Designing a nanobody against an ACT domain-containing protein

The target is an ACT domain-containing protein from Coriobacteriia, possibly a single domain of it: MIDQITVFLENKRGRIASLCRTLGDANINMAALSVADTTEYGIVRIICSDTDAAIAALDAGGYRAVKTKVMAIAVPHHPGGAADLLEKLDDLDVDIEYFYCFSTTDDLAVLALKISDPASAAEASWAIEKAGFHVFDQDEIE

The starting nanobody, numbered sequentially rather than by an antibody scheme, is: QVQLVESGGGLVQAGGSLRLSCAASGSTDDIYIMGWYRQAPGKQRELVAAIFEDGDINYADSVKGRFTLSRDNAKNTVYLQMNSLKPEDTAVYYCNVITEIEYWGQGTQVTVSS

Predicted starting complex, target first:
């Protein structure tokens, strides 16, 4: 499991740009950024190497930010790579709330996945590694 | 999954009071925002009041001073106390909960007669 930063922004023009400026001014590089909208708020999902520094910068900027635990899993970066993982998770009866891709190389894509049940996530991590996928630790996030 | 159960709606005379309740159940460990929206016939859904995880509350200007949102964290329940009700408060009131995604209740009718 790794740390994701979850930020709740009012759905107003320029709020995401201001968020990114706040992190940039604090010298925080984002490894990933994903946005999901709700009726009144945007949900911004951020992965970076120094989560504590990023949260400190966001708190100082007046943003509402929390830590969310997600699985980070490497899949082969070719057609069917993500499908292979998702089919395995379905075989394990793992319920995924959401996922997104946050890193790609020539050979690998890294997916962040929010698992509905923490107990299922712990068991799934073991089974996924046994199946040959790499599950990331926080220390591996650059 | 989060399930929402709303209650407390009904018919009331202008100047009266109602108390709405919304109980969240299921995967409730990561509830960050709970609140109420309303939709009158022919109008867009609008925010009424929302409470954040840290206890901060955002009210619509039209209800400030008349409505009070409160939360029972042990029960994952929010209450909307609606005082000094006006005919323009007539609407379907929807419970809204935001975890990592957004959930909606089925709605409860509030009718304020002249």
């Amino acid at each position: 499991m790794i740390d994701q930063i979850t930020v709740f922004l009012e759905n107003k023009r320029g709020r995401i740009a201001s968020l990114c400026r706040t992190l940039g001014d604090a010298n925080i590089n984002m490894a990933a950024l994903s946005v999901a909208d709700t009726t009144e708020y945007g949900i911004v999902r951020i992965i970076c190497s120094d989560t504590d520094a990023a949260i400190a910068a966001l708190d100082a900027g007046g943003y509402r930010a929390v830590k969310t635990k997600v699985m980070a899993i490497a899949v082969p970066h070719h057609p069917g790579g993500a499908a292979d993982l998702l089919e395995k998770l379905d075989d394990l009866d793992v319920d995924i709330e959401y996922f997104y891709c946050f890193s790609t190389t020539d050979d690998l894509a890294v997916l962040a996945l929010k698992i509905s049940d923490p107990a299922s996530a712990a068991e799934a991590s073991w089974a996924i590694e046994k199946a040959g996928f790499h599950v990331f630790d926080q220390d591996e996030i650059e | 999954q989060v399930q929402l159960v709303e209650s407390g709606g009904g018919l009331v005379q202008a100047g009266g009071s109602l108390r709405l309740s919304c109980a969240a159940s299921g995967s409730t460990d990561d509830i960050y925002i709970m609140g109420w929206y309303r939709q009158a016939p022919g109008k867009q859904r609008e925010l009424v009041a929302a409470i954040f995880e840290d206890g901060d509350i955002n009210y619509a200007d039209s209800v400030k001073g008349r409505f009070t949102l409160s939360r029972d964290n042990a029960k994952n329940t929010v209450y909307l106390q609606m005082n000094s009700l006006k005919p323009e408060d007539t609407a379907v009131y929807y419970c809204n909960v935001i975890t990592e995604i957004e959930y909606w209740g089925q709605g409860t009718q509030v009718t304020v007669s002249s």

All structures and binding outcomes described here are computed predictions, not measurements.

Round 1 makes the edit N58L in the binder's CDR2, where N58 only grazes target Y41. The resulting nanobody is predicted to bind more loosely than the reference, meaning the best design so far, here the starting sequence. The edit is dropped. The variant has no reliable placement on the target, so its contacts cannot explain the loss, though this position may prefer a polar group to leucine's hydrocarbon.

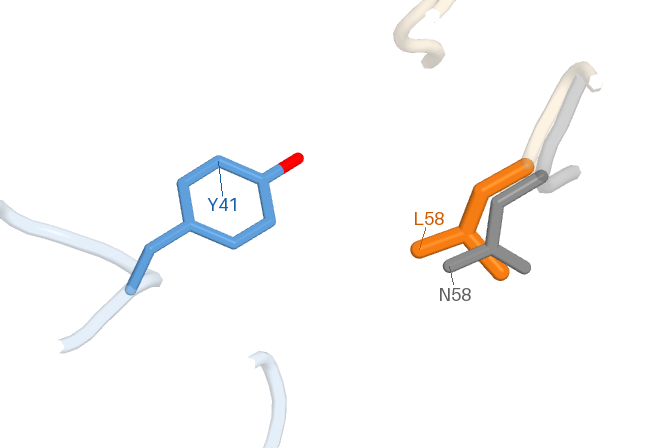
N58L is shown beside target Y41, with the old side chain in gray, the new one in orange and the target in blue. In every panel, a dashed line is a polar contact in that particular model; the text follows the consensus of the predictions, so the two can differ.

Round 2 tries F52I/T99N. F52 in CDR2 rests against target Y41 and R64, while T99 in CDR3 brushes target F8. Predicted binding moves sharply downward, and the reference stands. No dependable complex emerges. Isoleucine may be a poor substitute for a flat ring lying against tyrosine and arginine, but the effects of the two edits cannot be separated.

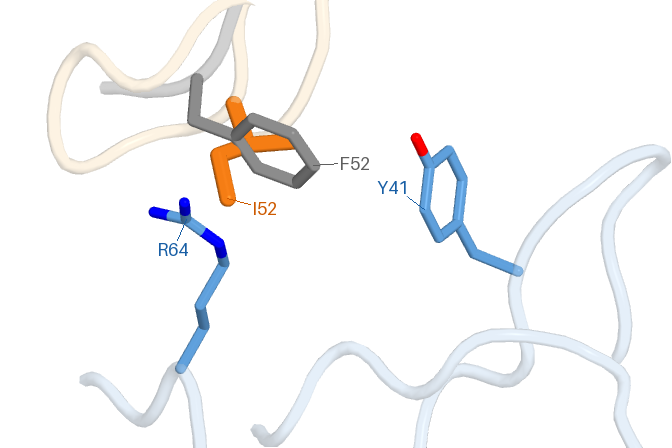
F52I is shown with target Y41 and R64, with the variant laid onto the earlier design's pose.

Round 3 removes a CDR3 side chain with Y103G. The tyrosine makes only glancing contact with target E97. Against the reference, predicted binding is about equivalent, and the edit is not adopted. G103 has no lasting contact with the target, which suggests that the ring contributes little to the interface.

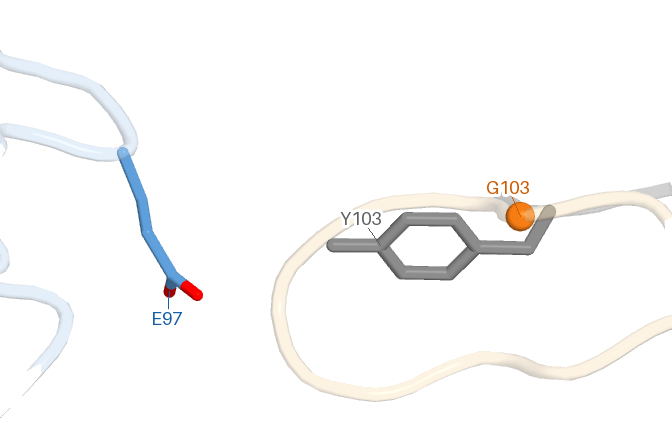
Y103G is shown beside target E97.

Round 4 applies F52W, enlarging the binder ring that lies against target Y41 and R64. With this edit, binding is predicted to go up, and the variant becomes the reference. W52 keeps both partners and also reaches target F8, while binder I33 and I98 give up their packing against F8. The broad indole ring probably covers this partly aromatic patch well enough to outweigh those losses.

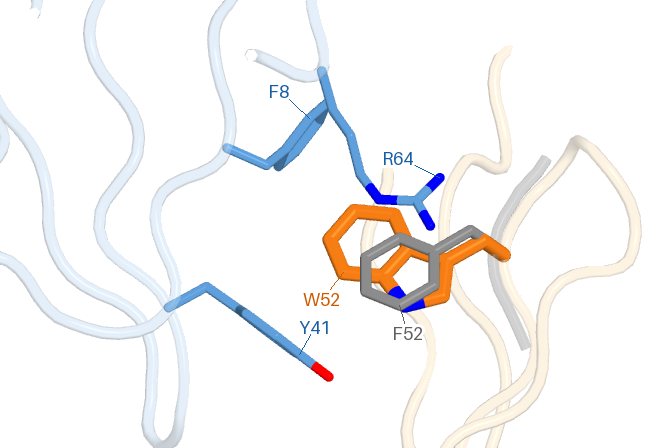
F52W is shown with target F8, Y41 and R64.

Round 5 combines I33L/I98W. I33 in CDR1 touches target Y41, and I98 in CDR3 sits against target T38 and Y41. The pair likely makes a far looser binder, according to the prediction, and is discarded. The model cannot place the variant with confidence. Tryptophan may be too bulky for the space around I98, although the altered branching at position 33 could also matter.

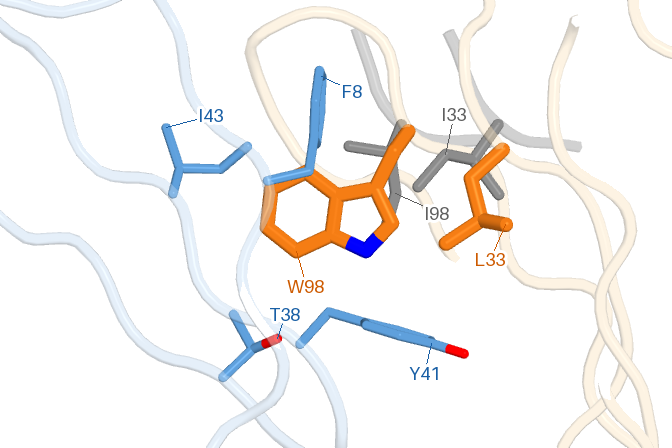
I33L/I98W is shown with target F8, T38, Y41 and I43.

Round 6 tests D56N/I98V. D56 in CDR2 forms a salt bridge with target R64, and binder I98 contacts target T38 and Y41. The variant is predicted to bind worse and is dropped. N56 only skims R64, and V98 lies against target F8 instead of the isoleucine's partners. Either the lost charge or the shorter hydrophobic side chain could account for the decline.

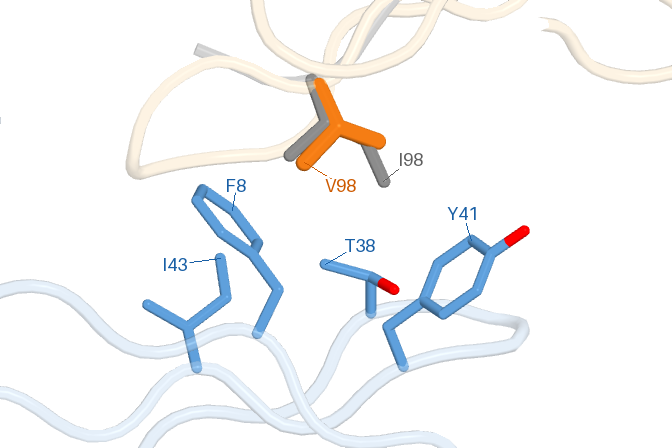
I98V is shown with target F8, T38, Y41 and I43.

Round 7 evaluates D54F/D56N, replacing both CDR2 aspartates that form salt bridges with target R64. The result is a much looser predicted binder than the reference, which stays in place. No trustworthy bound arrangement is found. A plausible reading is that R64 needs a negative partner, though the bulk of F54 may cause trouble of its own.

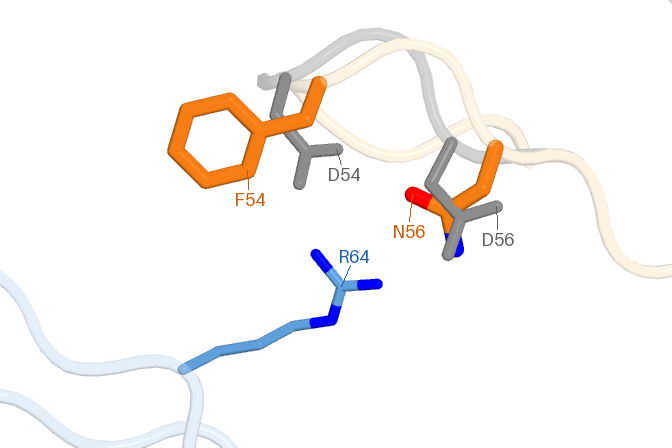
D54F/D56N is shown with target R64.

Round 8 makes the single edit I98T, at the binder isoleucine that leans on target T38 and Y41. In the model, binding moves downward, so the reference is unchanged. T98 now meets target F8, as does binder I33. The shift at position 98 resembles that seen with valine, suggesting that a shorter side chain, polar or not, fails to span T38 and Y41.

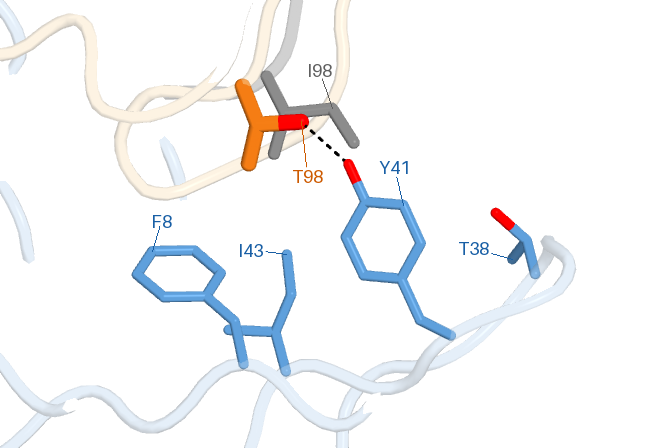
I98T is shown with target F8, T38, Y41 and I43.

Round 9 introduces Y32S/E100Q. Y32 in CDR1 covers target F8 and V66. E100 in CDR3 hydrogen-bonds to target Q4, T6, T68 and Y98, makes a backbone hydrogen bond to target R45, and lies against target K114. The predicted outcome is worse binding, and neither edit is kept.

S32 retains F8 but loses V66. Q100 preserves most of the glutamate's network, but lacks the bond to Q4 and the packing against T6. Elsewhere, binder D56 adds packing against target R64, and binder D30 comes near the like-charged target E97. The missing ring, the missing charge beside K114 or this repulsion could each contribute.

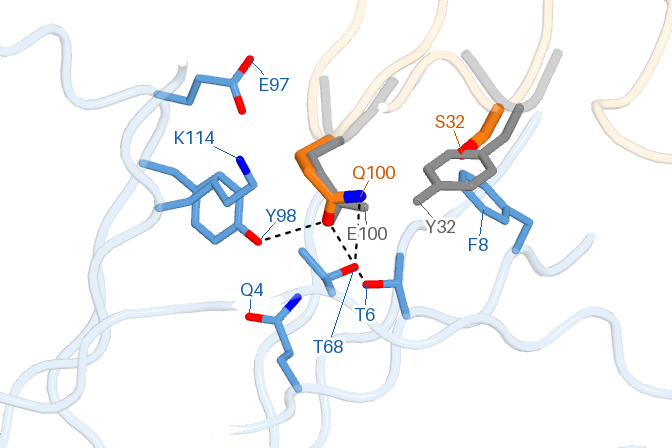
Y32S/E100Q is shown with target Q4, T6, F8, T68, E97, Y98 and K114.

Round 10 shortens a CDR3 side chain with I101V. I101 lightly touches target R45, E97 and Y98. When the edit is applied, predicted binding stays about flat, and the reference is retained. V101 makes the same faint contacts, so the extra carbon of isoleucine appears to do little here.

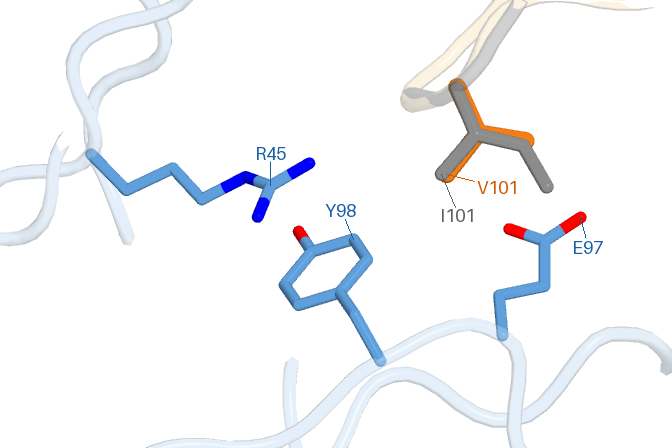
I101V is shown with target R45, E97 and Y98.

Round 11 pairs Y32H/Y103G. Binder Y32 rests on target F8 and V66, and binder Y103 just reaches target E97. The edits are predicted to make a tighter binder, and both join F52W in the new reference. H32 keeps F8 and V66, while G103 has no steady partner. Binder I98 regains target F8, and binder Q1 loses a hydrogen bond to target D95.

Because Y103G alone is neutral in round 3, Y32H is the likelier source of the gain, although that comparison predates F52W. Histidine, unlike serine, still offers a ring that reaches V66, and its smaller size may let the neighboring loops settle more closely.

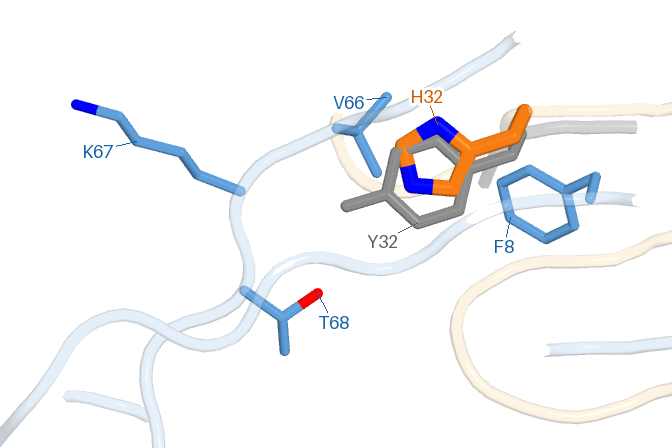
Y32H is shown with target F8, V66, K67 and T68.

Round 12 tries N58T/I98V. Binder N58 brushes target E10 and Y41, and binder I98 now spans target F8, T38 and Y41. This variant is one to drop, with weaker predicted binding. T58 makes no persistent contact, and V98 holds F8 and T38 but loses Y41. That fits the earlier results for short side chains at position 98, though N58T may share the responsibility.

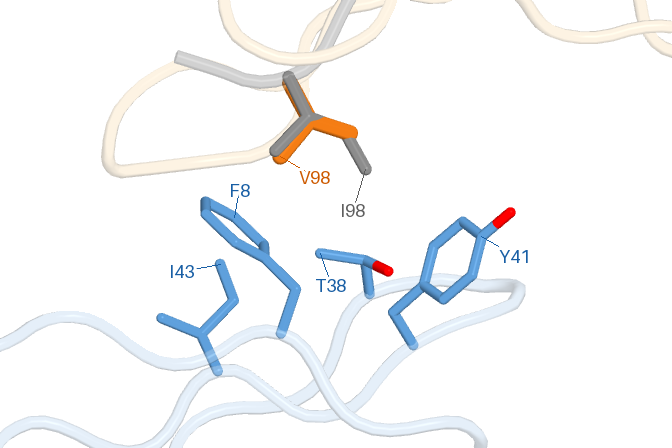
I98V is shown with target F8, T38, Y41 and I43.

Round 13 examines D56R, reversing the charge of a binder residue that forms a salt bridge with target R64. The resulting nanobody is predicted to bind more loosely than the reference and is set aside. R56 places its positive charge close to R64. Since the edit stands alone, exchanging attraction for repulsion is the most direct explanation.

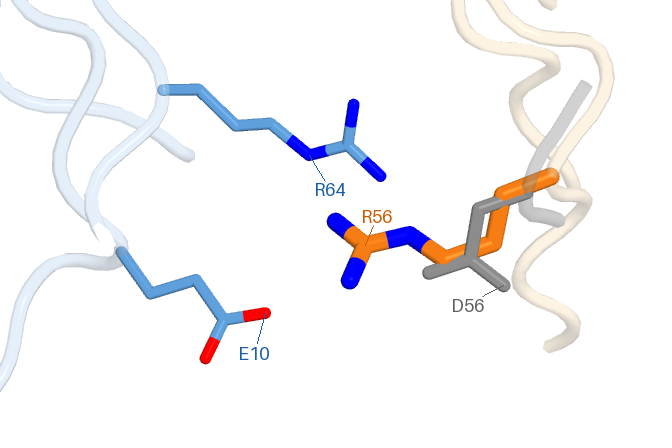
D56R is shown with target E10 and R64.

Round 14 makes D29F in CDR1, where the aspartate has no regular contact with the target. Modelled binding falls steeply, and the reference holds. The variant cannot be positioned reliably, and the contacts do not explain why. D29 may help shape its loop, but that is conjecture.

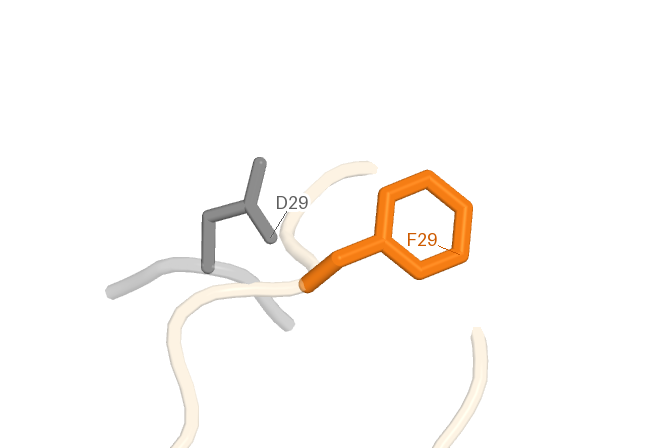
D29F is shown laid onto the earlier design's pose, with no target residue close enough to draw.

Round 15 alters CDR3 with I98P/E100V. I98 lies against target F8, T38 and Y41, while E100 hydrogen-bonds to target T6, R45, T68 and Y98 and touches target K114. Compared with the reference, predicted binding is far worse, and the pair is rejected. No convincing complex is obtained. Proline restricts the backbone and valine has no side-chain hydrogen-bonding groups, so either could undo the loop's fit.

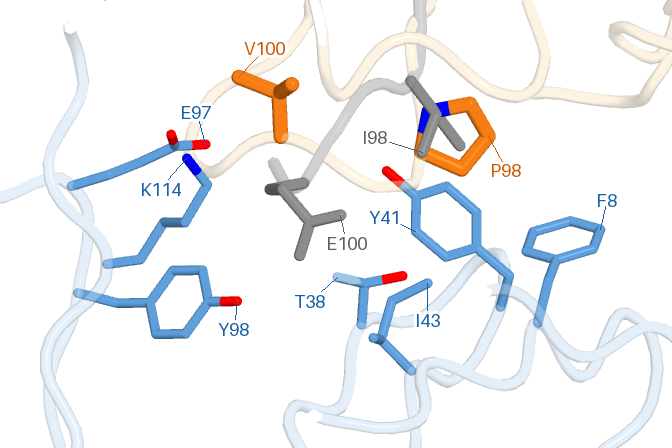
I98P/E100V is shown with target F8, T38, Y41, I43, E97, Y98 and K114.

Round 16 applies D54H/N58G in CDR2. D54 pairs with the charge of target R64, and N58 grazes target E10 and Y41. With these edits, binding is expected to go down greatly, so they are not carried forward. The bound arrangement is uncertain. Losing the salt bridge may be the cause, and glycine may also loosen the local backbone.

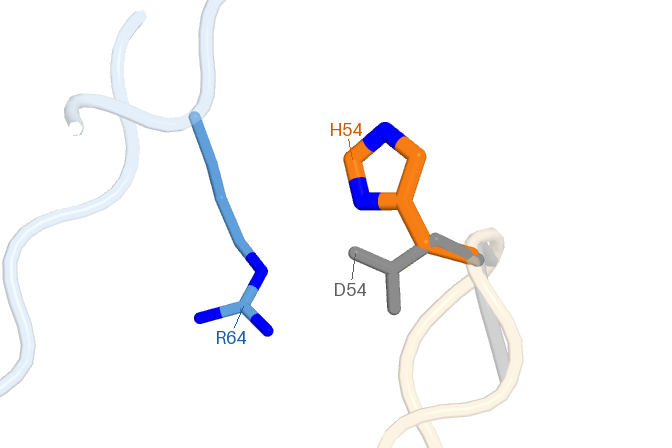
D54H is shown with target R64, with the variant laid onto the earlier design's pose.

Round 17 tests D54Q/E100W. Binder D54 forms its salt bridge with target R64, and binder E100 sits among target T6, R45, T68, Y98 and K114. The prediction points to a far looser binder, and the reference remains. Again there is no reliable placement. Tryptophan seems ill suited to the glutamate's polar site, but the simultaneous loss of charge at position 54 prevents assigning the effect to one edit.

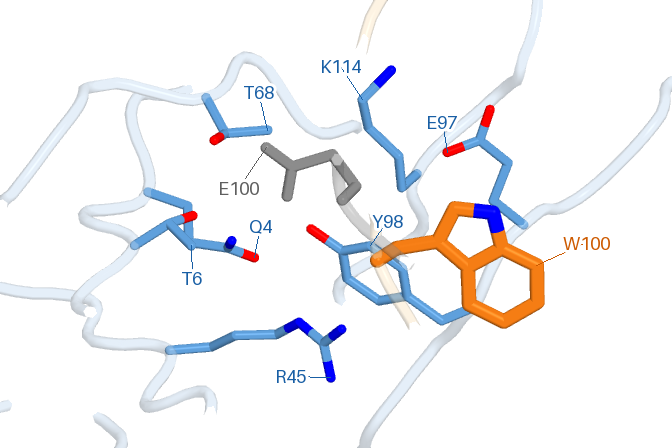
E100W is shown with target Q4, T6, R45, T68, E97, Y98 and K114.

Round 18 makes N58D, at the binder asparagine that lightly contacts target E10 and Y41. The variant is predicted to bind better and is kept as the reference. D58 hydrogen-bonds to Y41, and binder A50 now packs against the same tyrosine. Aspartate retains asparagine's size while accepting hydrogen bonds more strongly, and the added contacts apparently outweigh its closeness to the negative E10.

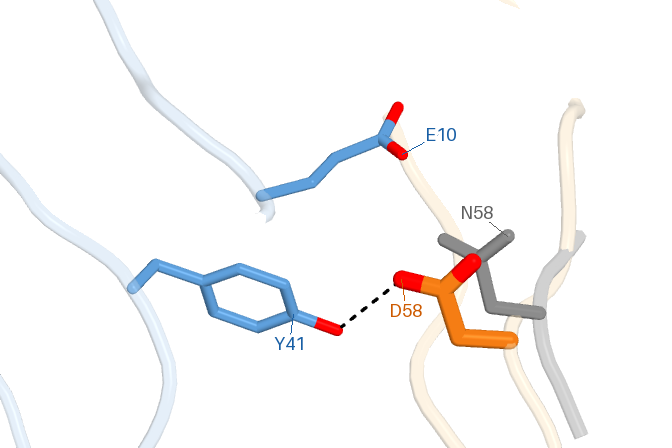
N58D is shown with target E10 and Y41.

The best design overall carries Y32H/F52W/N58D/Y103G. It is predicted to bind far better than the starting nanobody, and its interface is modelled with confidence.

Its sequence is: QVQLVESGGGLVQAGGSLRLSCAASGSTDDIHIMGWYRQAPGKQRELVAAIWEDGDIDYADSVKGRFTLSRDNAKNTVYLQMNSLKPEDTAVYYCNVITEIEGWGQGTQVTVSS

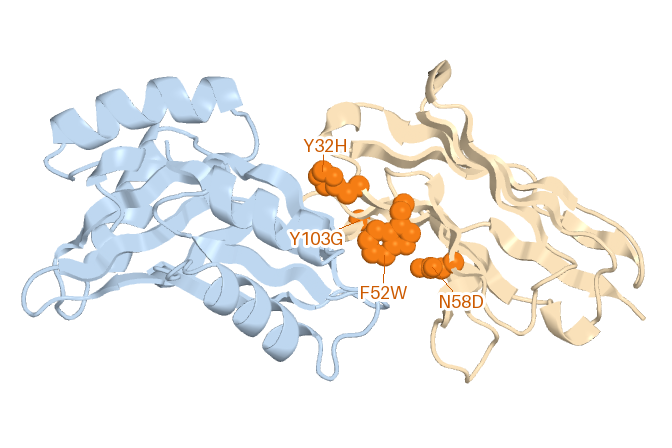
The whole final complex is shown with the target in pale blue, the binder in pale orange and the side chains that differ from the start as orange spheres.

The predictions favor a binder that covers target F8 and Y41 with closely fitted side chains. On the binder, that means a broad aromatic ring at position 52, a compact ring at 32 that also reaches target V66, and isoleucine at 98, supported by I33 and A50. They also favor aspartates at binder positions 54 and 56 to pair with target R64, and another at 58 to hydrogen-bond with target Y41. Glutamate is the preferred residue at binder position 100, among target R45, T68, Y98 and K114, although it is never edited alone. Binder Y37, L47, E102 and W104 contact the target loop at T39 and E40, but their tolerance for change is untested.

The modelled interface accepts valine at binder position 101 and glycine at 103. The predictions disfavor a positive charge facing target R64, leucine at binder position 58 and phenylalanine at 29, even though that last position has no steady target contact. With less certainty, because most of the evidence comes from paired edits, they also argue against removing the binder's rings at 32 and 52, neutralizing its acids at 54, 56 and 100, or changing the size or shape of the side chain at 98.